# Nanobody side chains at the surface of a GNAT acetyltransferase

The target was a GNAT family acetyltransferase from Bacteroidota, possibly one domain of a larger protein.

Target sequence: MDIEQINEEKKGLFKAVEDGKVAGEMTYVWAGPDKLIIDHTEVSPDFSGKGVGKKLVLEAVQYARAKRVKILPLCPFAKSVFDKNPDLQDVLF

Starting nanobody: QVKLQESGGGLVQPGGSLRLSCASSVPLSSFKLLGWYRQAPGKQRELVAGILSDGRLRYADSVKGRFTISRDDAKNTVFLQMNSLTTEDTAVYYCNAVVLVNKRAVAYWGQGTQVTVSS

Backbone model:
Amino acid sequence: MDIEQINEEKKGLFKAVEDGKVAGEMTYVWAGPDKLIIDHTEVSPDFSGKGVGKKLVLEAVQYARAKRVKILPLCPFAKSVFDKNPDLQDVLF
Amino acid sequence: QVKLQESGGGLVQPGGSLRLSCASSVPLSSFKLLGWYRQAPGKQRELVAGILSDGRLRYADSVKGRFTISRDDAKNTVFLQMNSLTTEDTAVYYCNAVVLVNKRAVAYWGQGTQVTVSS
Repeated sequence: MDIEQINEEKKGLFKAVEDGKVAGEMTYVWAGPDKLIIDHTEVSPDFSGKGVGKKLVLEAVQYARAKRVKILPLCPFAKSVFDKNPDLQDVLF
Repeated sequence: QVKLQESGGGLVQPGGSLRLSCASSVPLSSFKLLGWYRQAPGKQRELVAGILSDGRLRYADSVKGRFTISRDDAKNTVFLQMNSLTTEDTAVYYCNAVVLVNKRAVAYWGQGTQVTVSS
């Protein structure tokens, strides 16, 4: 499964792709240059139960670490991943 | 449509204090995040302080202990108390609020208020 990122000036997304199919997508908005707000996560029903949503959040965490920015997970799914994984708190806003 | 209006900026000597206000056209309970940002000449806009919807507070390391963010829900107003000011605090200060609209984050910004710390 490959995760692609499209980052624009004010917003962006991470897209999970497997076998040419979109498995899931996670959108975000920038609130200033140092805060990335995850607002929506969506997983294709055909890929349910395969951890696609968690993989999307973990990719955003890797991005945030590399860029030295913080994540505010307003999306309930993304928030739950942070709540359940204390080792991600270094990038939690 | 959300409108944010800052006030309280001005000229102050080093070591002095200012209190900024940000009036909102809608109840503060509508927002997922309320905050203050600043932009000094030639620099990117940076977080100063924030209030999350669950009440948690966030401060930039450079202002921690000197600045206090607060809110008055009855007045639809967010405040920034700034104490022990230095010339490095000189910037335009912007009020910021984030709301979810149809499960998408929308950020609103005020027009800014100038704070100048100078002898």

The site spanned the target's strand residues V29, A31, I37, D39, H40 and L72, loop residues L74 and F93, and helix residues P76 and K79. Numbering runs sequentially along each chain, without an antibody scheme. All structures and binding outcomes here are predictions, with no measured affinities behind them.

Each trial was made from, and compared with, the best design so far, called the reference.

## Trial 1: positions 52 and 100

Swapping L to D at position 52 in CDR2 and L to R at position 100 in CDR3 made the modelled interaction much weaker. Binder L52 had packed against target L72 and F93, and binder L100 against target L74. The variant had no reliable pose. Charges probably suited these greasy contacts poorly, though neither swap was tested alone.

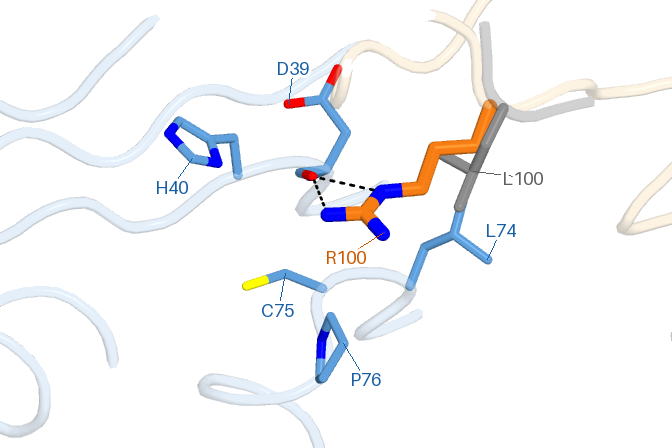
L to R at position 100 near target D39, H40, L74, C75 and P76, with the old side chain gray, the new one orange and target residues blue. The close-ups each come from a single predicted structure, whose polar contacts are dashed; only those that persist from model to model count as bonds in the text.

## Trial 2: position 52

With L to M at position 52, predicted affinity was lower. Methionine kept the hydrophobic character, yet the complex could not be modelled with confidence. Leucine's compact, branched shape may have fitted target L72 and F93 better than a flexible chain.

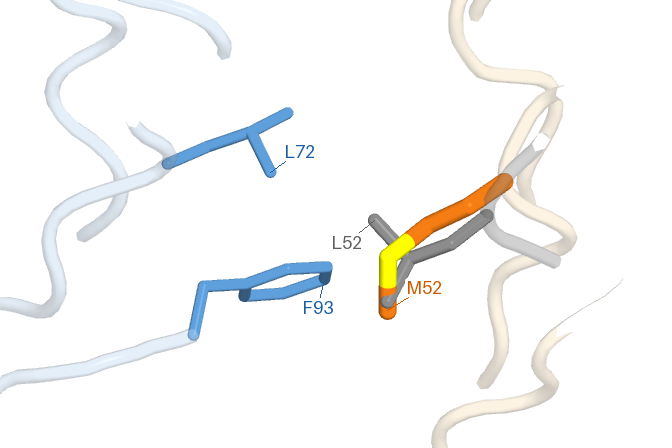
L to M at position 52, beside target L72 and F93.

## Trial 3: positions 52 and 105

L to Y at position 52, together with A to G at position 105 in CDR3, was expected to hurt badly. Binder A105 had touched target V29 and D39 and hydrogen-bonded to D39 through its backbone. No dependable pose emerged. Glycine could have loosened the loop, tyrosine could have crowded target L72 and F93, or both.

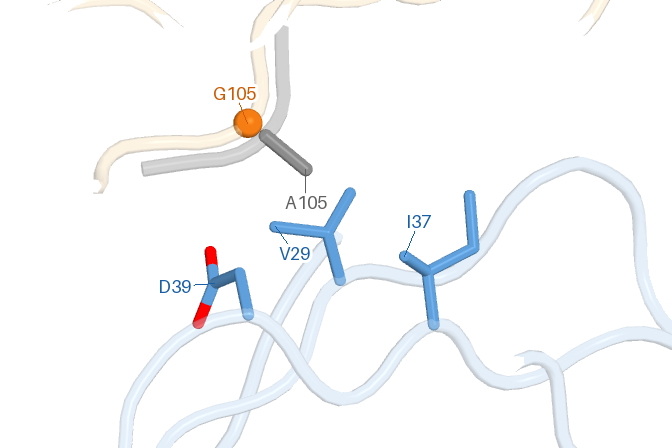
A to G at position 105 near target V29, I37 and D39, with the variant laid onto the earlier pose.

## Trial 4: position 101

V to I at position 101 in CDR3 left predicted affinity essentially unchanged. Neither side chain made lasting contact with the target, so the extra carbon apparently had nothing to pack against. The reference kept valine.

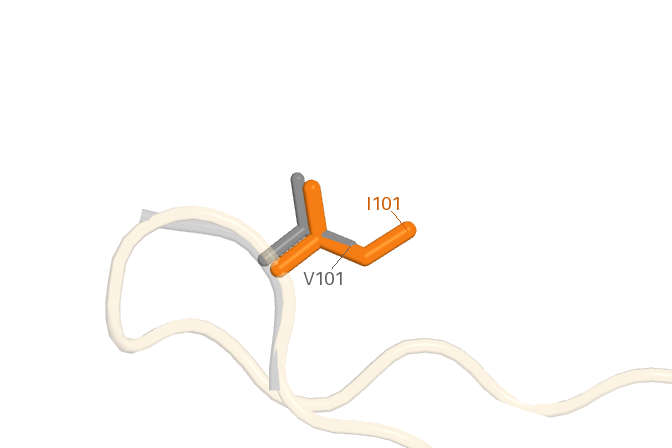
V to I at position 101, with no target residue close enough to draw.

## Trial 5: positions 52 and 58

The modelled interaction became far weaker with L to Y at position 52 and R to N at position 58, both in CDR2. Binder R58 had lain against target F93 and hydrogen-bonded to its backbone, which the shorter asparagine might not reach. The variant's placement was uncertain. Both designs carrying Y52 had fared poorly, casting suspicion on tyrosine without isolating it.

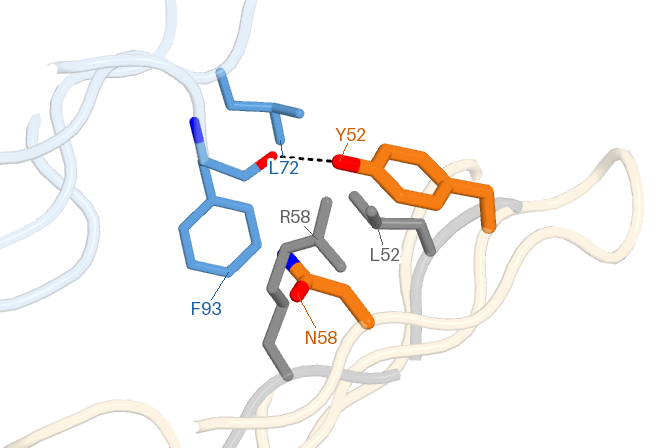
L to Y at position 52 and R to N at position 58, near target L72 and F93.

## Trial 6: positions 98 and 103

Two CDR3 swaps, V to I at position 98 and K to R at position 103, made no real difference to predicted affinity. Binder I98 packed against target I37 as valine had, and R103, like lysine, only grazed target D39 and H40. Similar chemistry gave similar contacts, and neither swap was kept.

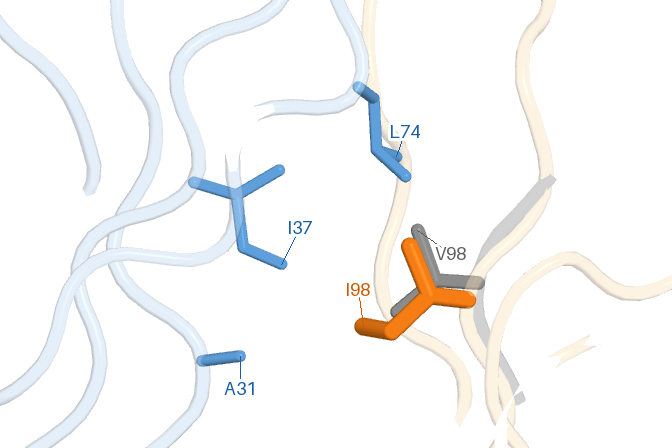
V to I at position 98, near target A31, I37 and L74.

## Trial 7: position 100

Swapping L to V at position 100 weakened the modelled interaction. Leucine had rested on target L74, whereas the valine variant could not be placed reliably. Valine is a carbon shorter, which suggested that this contact needed reach as well as hydrophobicity.

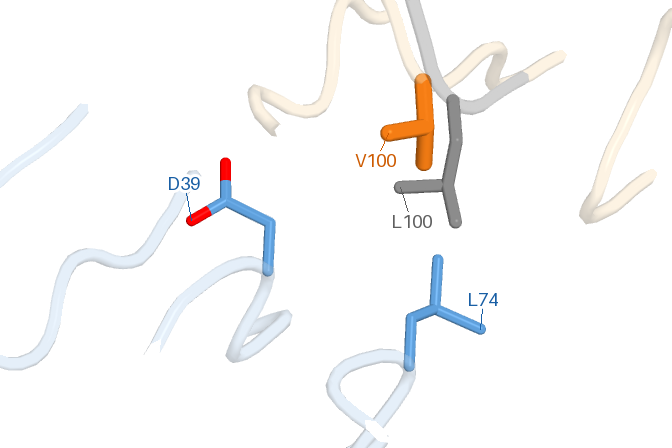
L to V at position 100, near target D39 and L74.

## Trial 8: position 107

A to F at position 107 in CDR3 gave much higher predicted affinity, and the variant became the reference. Alanine had made no steady contact, while the phenyl ring packed against target V29 and I37, plausibly covering hydrophobic strand surface that had gone unused.

The pose also shifted. Binder L47 gained a backbone-to-backbone hydrogen bond with target A31, and binder V98 now packed against target L74. Against that, binder Y37 lost its hydrogen bonds to target A31 and K35, binder L33 left target K35, and binder R56 came near the like-charged target K79.

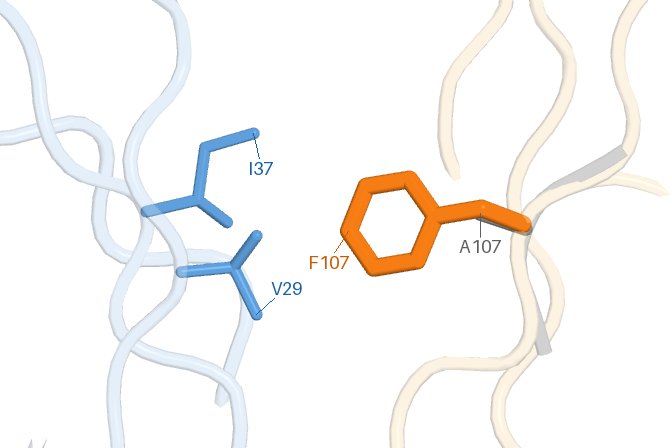
A to F at position 107 beside target V29 and I37, with the old binder laid onto the new pose.

## Trial 9: positions 104 and 107

Predicted affinity fell with R to T at position 104 in CDR3 and F to L at position 107. In the reference, binder R104 had hydrogen-bonded to target T27, packed against H40 and formed a salt bridge with E42. Threonine merely brushed target D39. Binder L107 touched target A31 instead of V29 and I37, and the pose moved, restoring binder Y37's hydrogen bonds but losing binder L47's. Either swap could have been responsible.

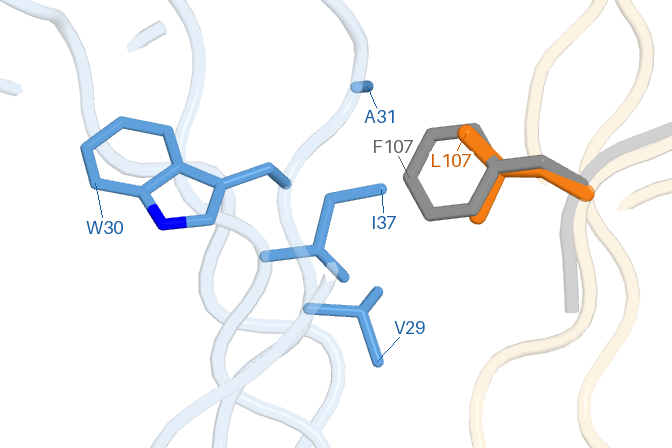
F to L at position 107 near target V29, W30, A31 and I37, with the old binder laid onto the new pose.

## Trial 10: position 98

V to R at position 98 was expected to hurt severely. Valine had sat against target L74, and with arginine no trustworthy pose was found. A long, charged side chain probably could not be accommodated beside that leucine.

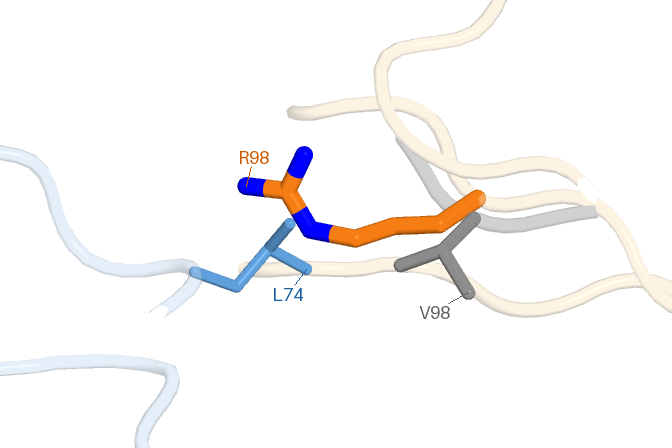
V to R at position 98 near target L74, with the variant laid onto the earlier pose.

## Trial 11: positions 58 and 107

Combining R to Q at position 58 with F to P at position 107 lowered predicted affinity sharply. The binding geometry became uncertain. The swaps removed both the arginine lying on target F93 and the ring covering target V29 and I37, and proline may also have distorted the CDR3 backbone. Their effects could not be separated.

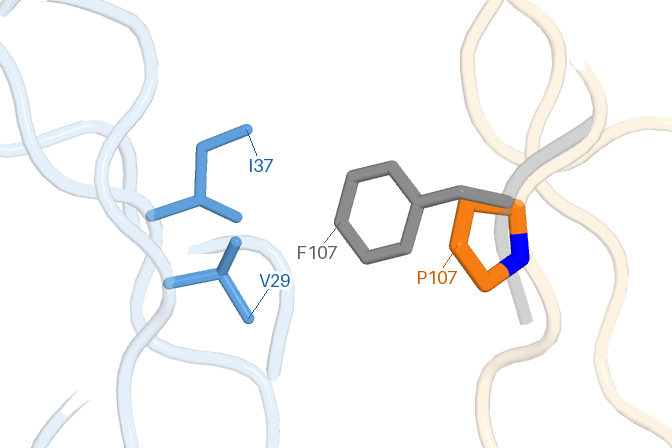
F to P at position 107 near target V29 and I37, with the variant laid onto the earlier pose.

## Trial 12: position 104

The modelled interaction got weaker with R to N at position 104. Like threonine earlier, asparagine made only glancing contact with target D39, giving up arginine's contacts with target T27, H40 and E42. This lone swap suggested that length and positive charge were useful beside the acidic strand.

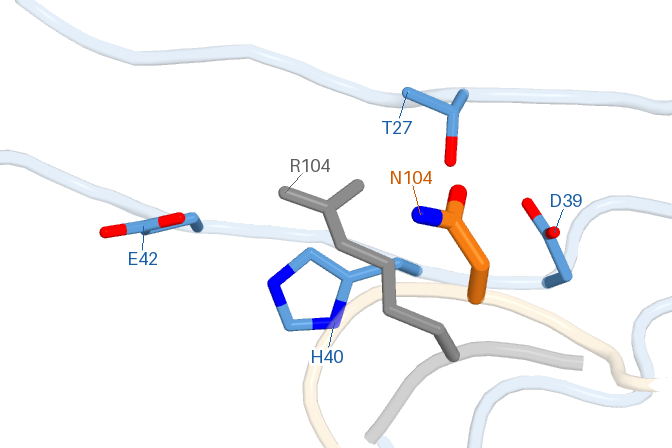
R to N at position 104, near target T27, D39, H40 and E42.

## Trial 13: position 33

With L to T at position 33 in CDR1, predicted affinity was far lower. Leucine had packed against target L72, and the variant lacked a credible pose. Shorter and more polar, threonine probably left that hydrophobic contact unfilled.

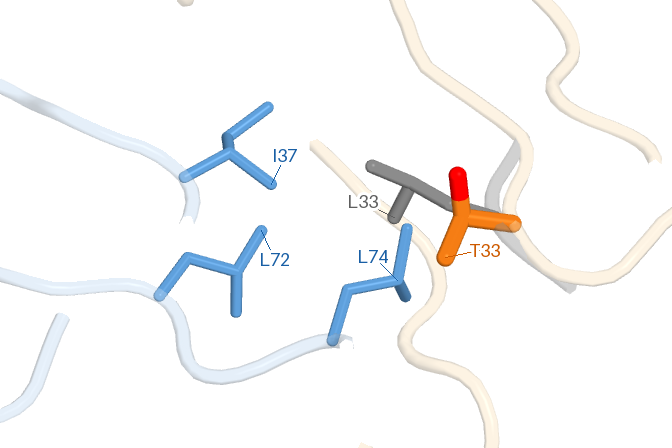
L to T at position 33 near target I37, L72 and L74, with the variant laid onto the earlier pose.

## Trial 14: position 98

V to T at position 98 strengthened the modelled interaction and was carried into the reference. Threonine, close to valine in shape but polar, made only faint contact with target L74, so local packing did not explain the gain. Elsewhere, binder D54 and R56 formed salt bridges with target K79 and D83 respectively, and binder L100 packed against target D39, while binder K103 lost a backbone hydrogen bond to target H40. The benefit may have come from this wider adjustment.

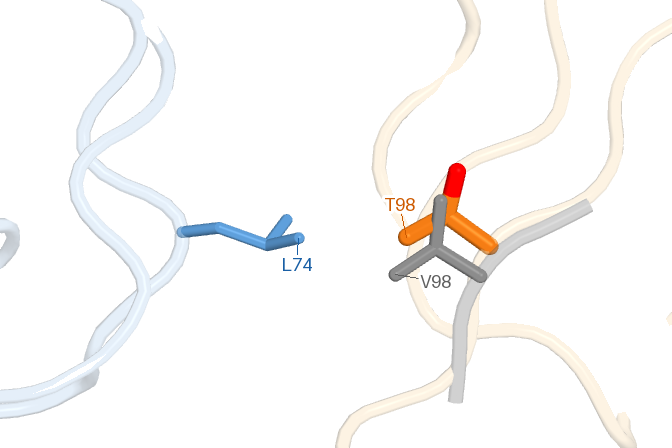
V to T at position 98, beside target L74.

## Trial 15: positions 58 and 101

R to F at position 58, paired with V to K at position 101, raised predicted affinity, and both swaps joined the reference. Binder F58 gave up arginine's hydrogen bond but packed against target L72 as well as F93. Binder R56 took over the bond to the target F93 backbone, moving away from target K79 and losing its salt bridge to D83. Binder L47 lost a backbone hydrogen bond to target K35.

Binder K101, like valine, had no lasting target contact. The added aromatic packing was thus the likelier explanation, though no variant isolated it.

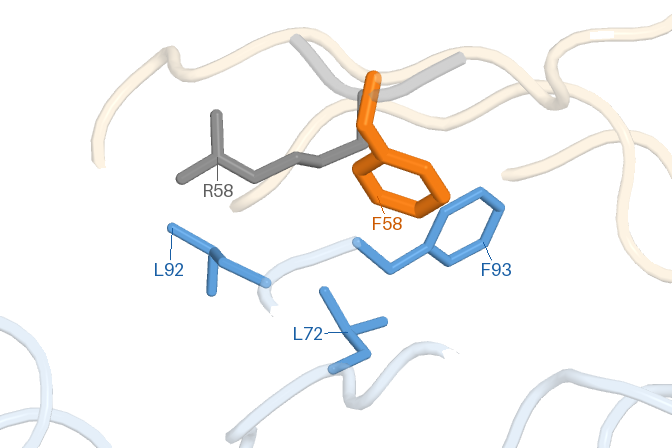
R to F at position 58, near target L72, L92 and F93.

## Trial 16: position 107

Swapping F to Y at position 107 made the modelled interaction much weaker. Tyrosine still touched target V29 and hydrogen-bonded to target D39, but no longer packed against I37. Binder R56 also lost its bond to target F93, and other CDR3 contacts were reshuffled. The hydroxyl may have drawn the ring away from its hydrophobic seat, at a cost the new bond did not repay.

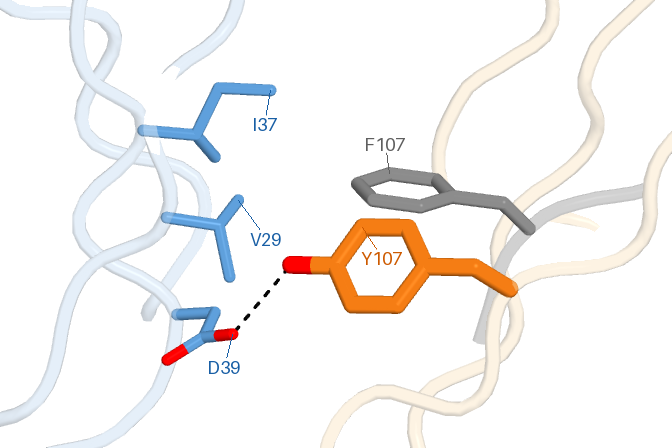
F to Y at position 107, near target V29, I37 and D39.

## Trial 17: position 32

K to F at position 32 in CDR1 was expected to hurt greatly. Both side chains packed against target L74, so the local contact offered little explanation. However, binder F107 lost its packing against target I37, hinting that the rigid ring at 32 disturbed the fit further along the interface.

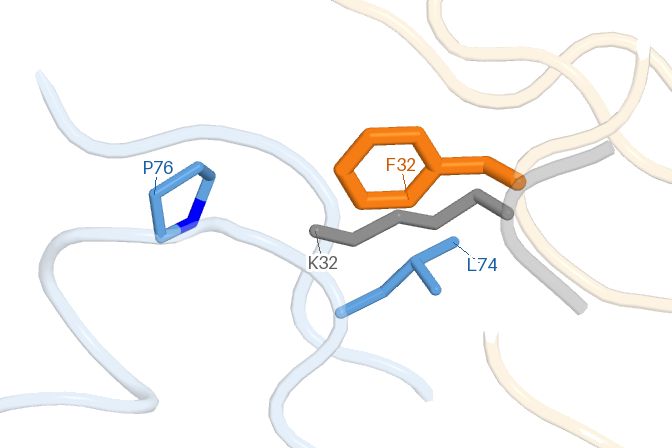
K to F at position 32, near target L74 and P76.

## Trial 18: positions 54 and 59

Predicted affinity stayed about level with D to E at position 54 and Y to W at position 59, both in CDR2. Binder E54 rested against target K79 without aspartate's salt bridge, and W59, like tyrosine, scarcely reached target F93. The salt bridge may have counted for little, unless the swaps offset each other. Neither was kept.

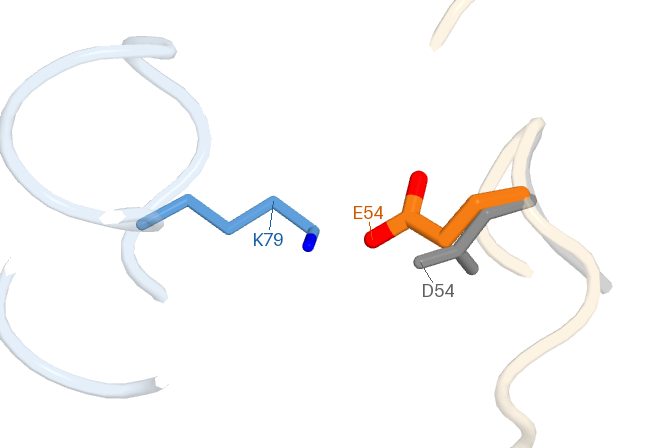
D to E at position 54, beside target K79.

## Trial 19: positions 33 and 52

L to F at position 33 and L to F at position 52 together gave far lower predicted affinity. Both leucines had packed against target L72, and the variant had no well-defined pose. With binder F58 already there, the added rings may have overcrowded the patch, though neither was tested alone.

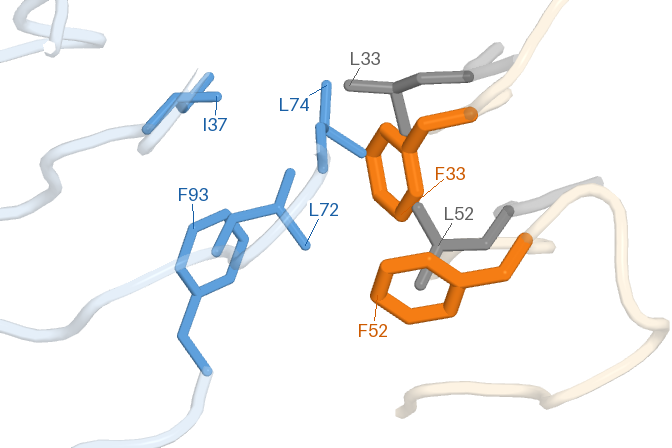
L to F at positions 33 and 52, near target I37, L72, L74 and F93.

## The resulting design

The best design came from trial 15 and carried R to F at position 58, V to T at position 98, V to K at position 101 and A to F at position 107. Its interface was modelled with confidence, and its predicted affinity was far higher than at the start.

Final nanobody: QVKLQESGGGLVQPGGSLRLSCASSVPLSSFKLLGWYRQAPGKQRELVAGILSDGRLFYADSVKGRFTISRDDAKNTVFLQMNSLTTEDTAVYYCNATVLKNKRAVFYWGQGTQVTVSS

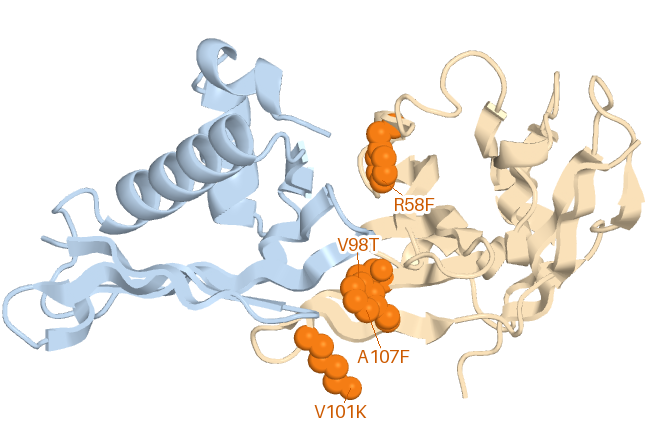
The whole final complex, with the target pale blue, the binder pale orange and side chains that differ from the start as orange spheres.

## What the target wanted

The predictions favored closely fitted hydrophobic contacts. Binder F107 on target V29 and I37 gave the largest gain. Target L72 was best served by leucines at binder positions 33 and 52, with F58 bridging to target F93. Beside target L74, the models preferred binder L100, K32 and a compact residue at 98, with threonine ahead of valine.

Polar contacts surrounded this core. Binder L47 and A105 made backbone hydrogen bonds to target A31 and D39, and binder R56 bonded to the target F93 backbone. A long basic side chain near target H40 and E42 appeared useful, a role played by binder R104 earlier and K103 in the final model.

The predictions argued against arginine at 98, phenylalanine at 32, tyrosine at 107, shorter side chains at 33, 100 or 104, and every replacement tried for L52, although only methionine was tested there alone. Added bulk was favored where hydrophobic target surface lay uncovered, and seldom where a binder side chain already fitted.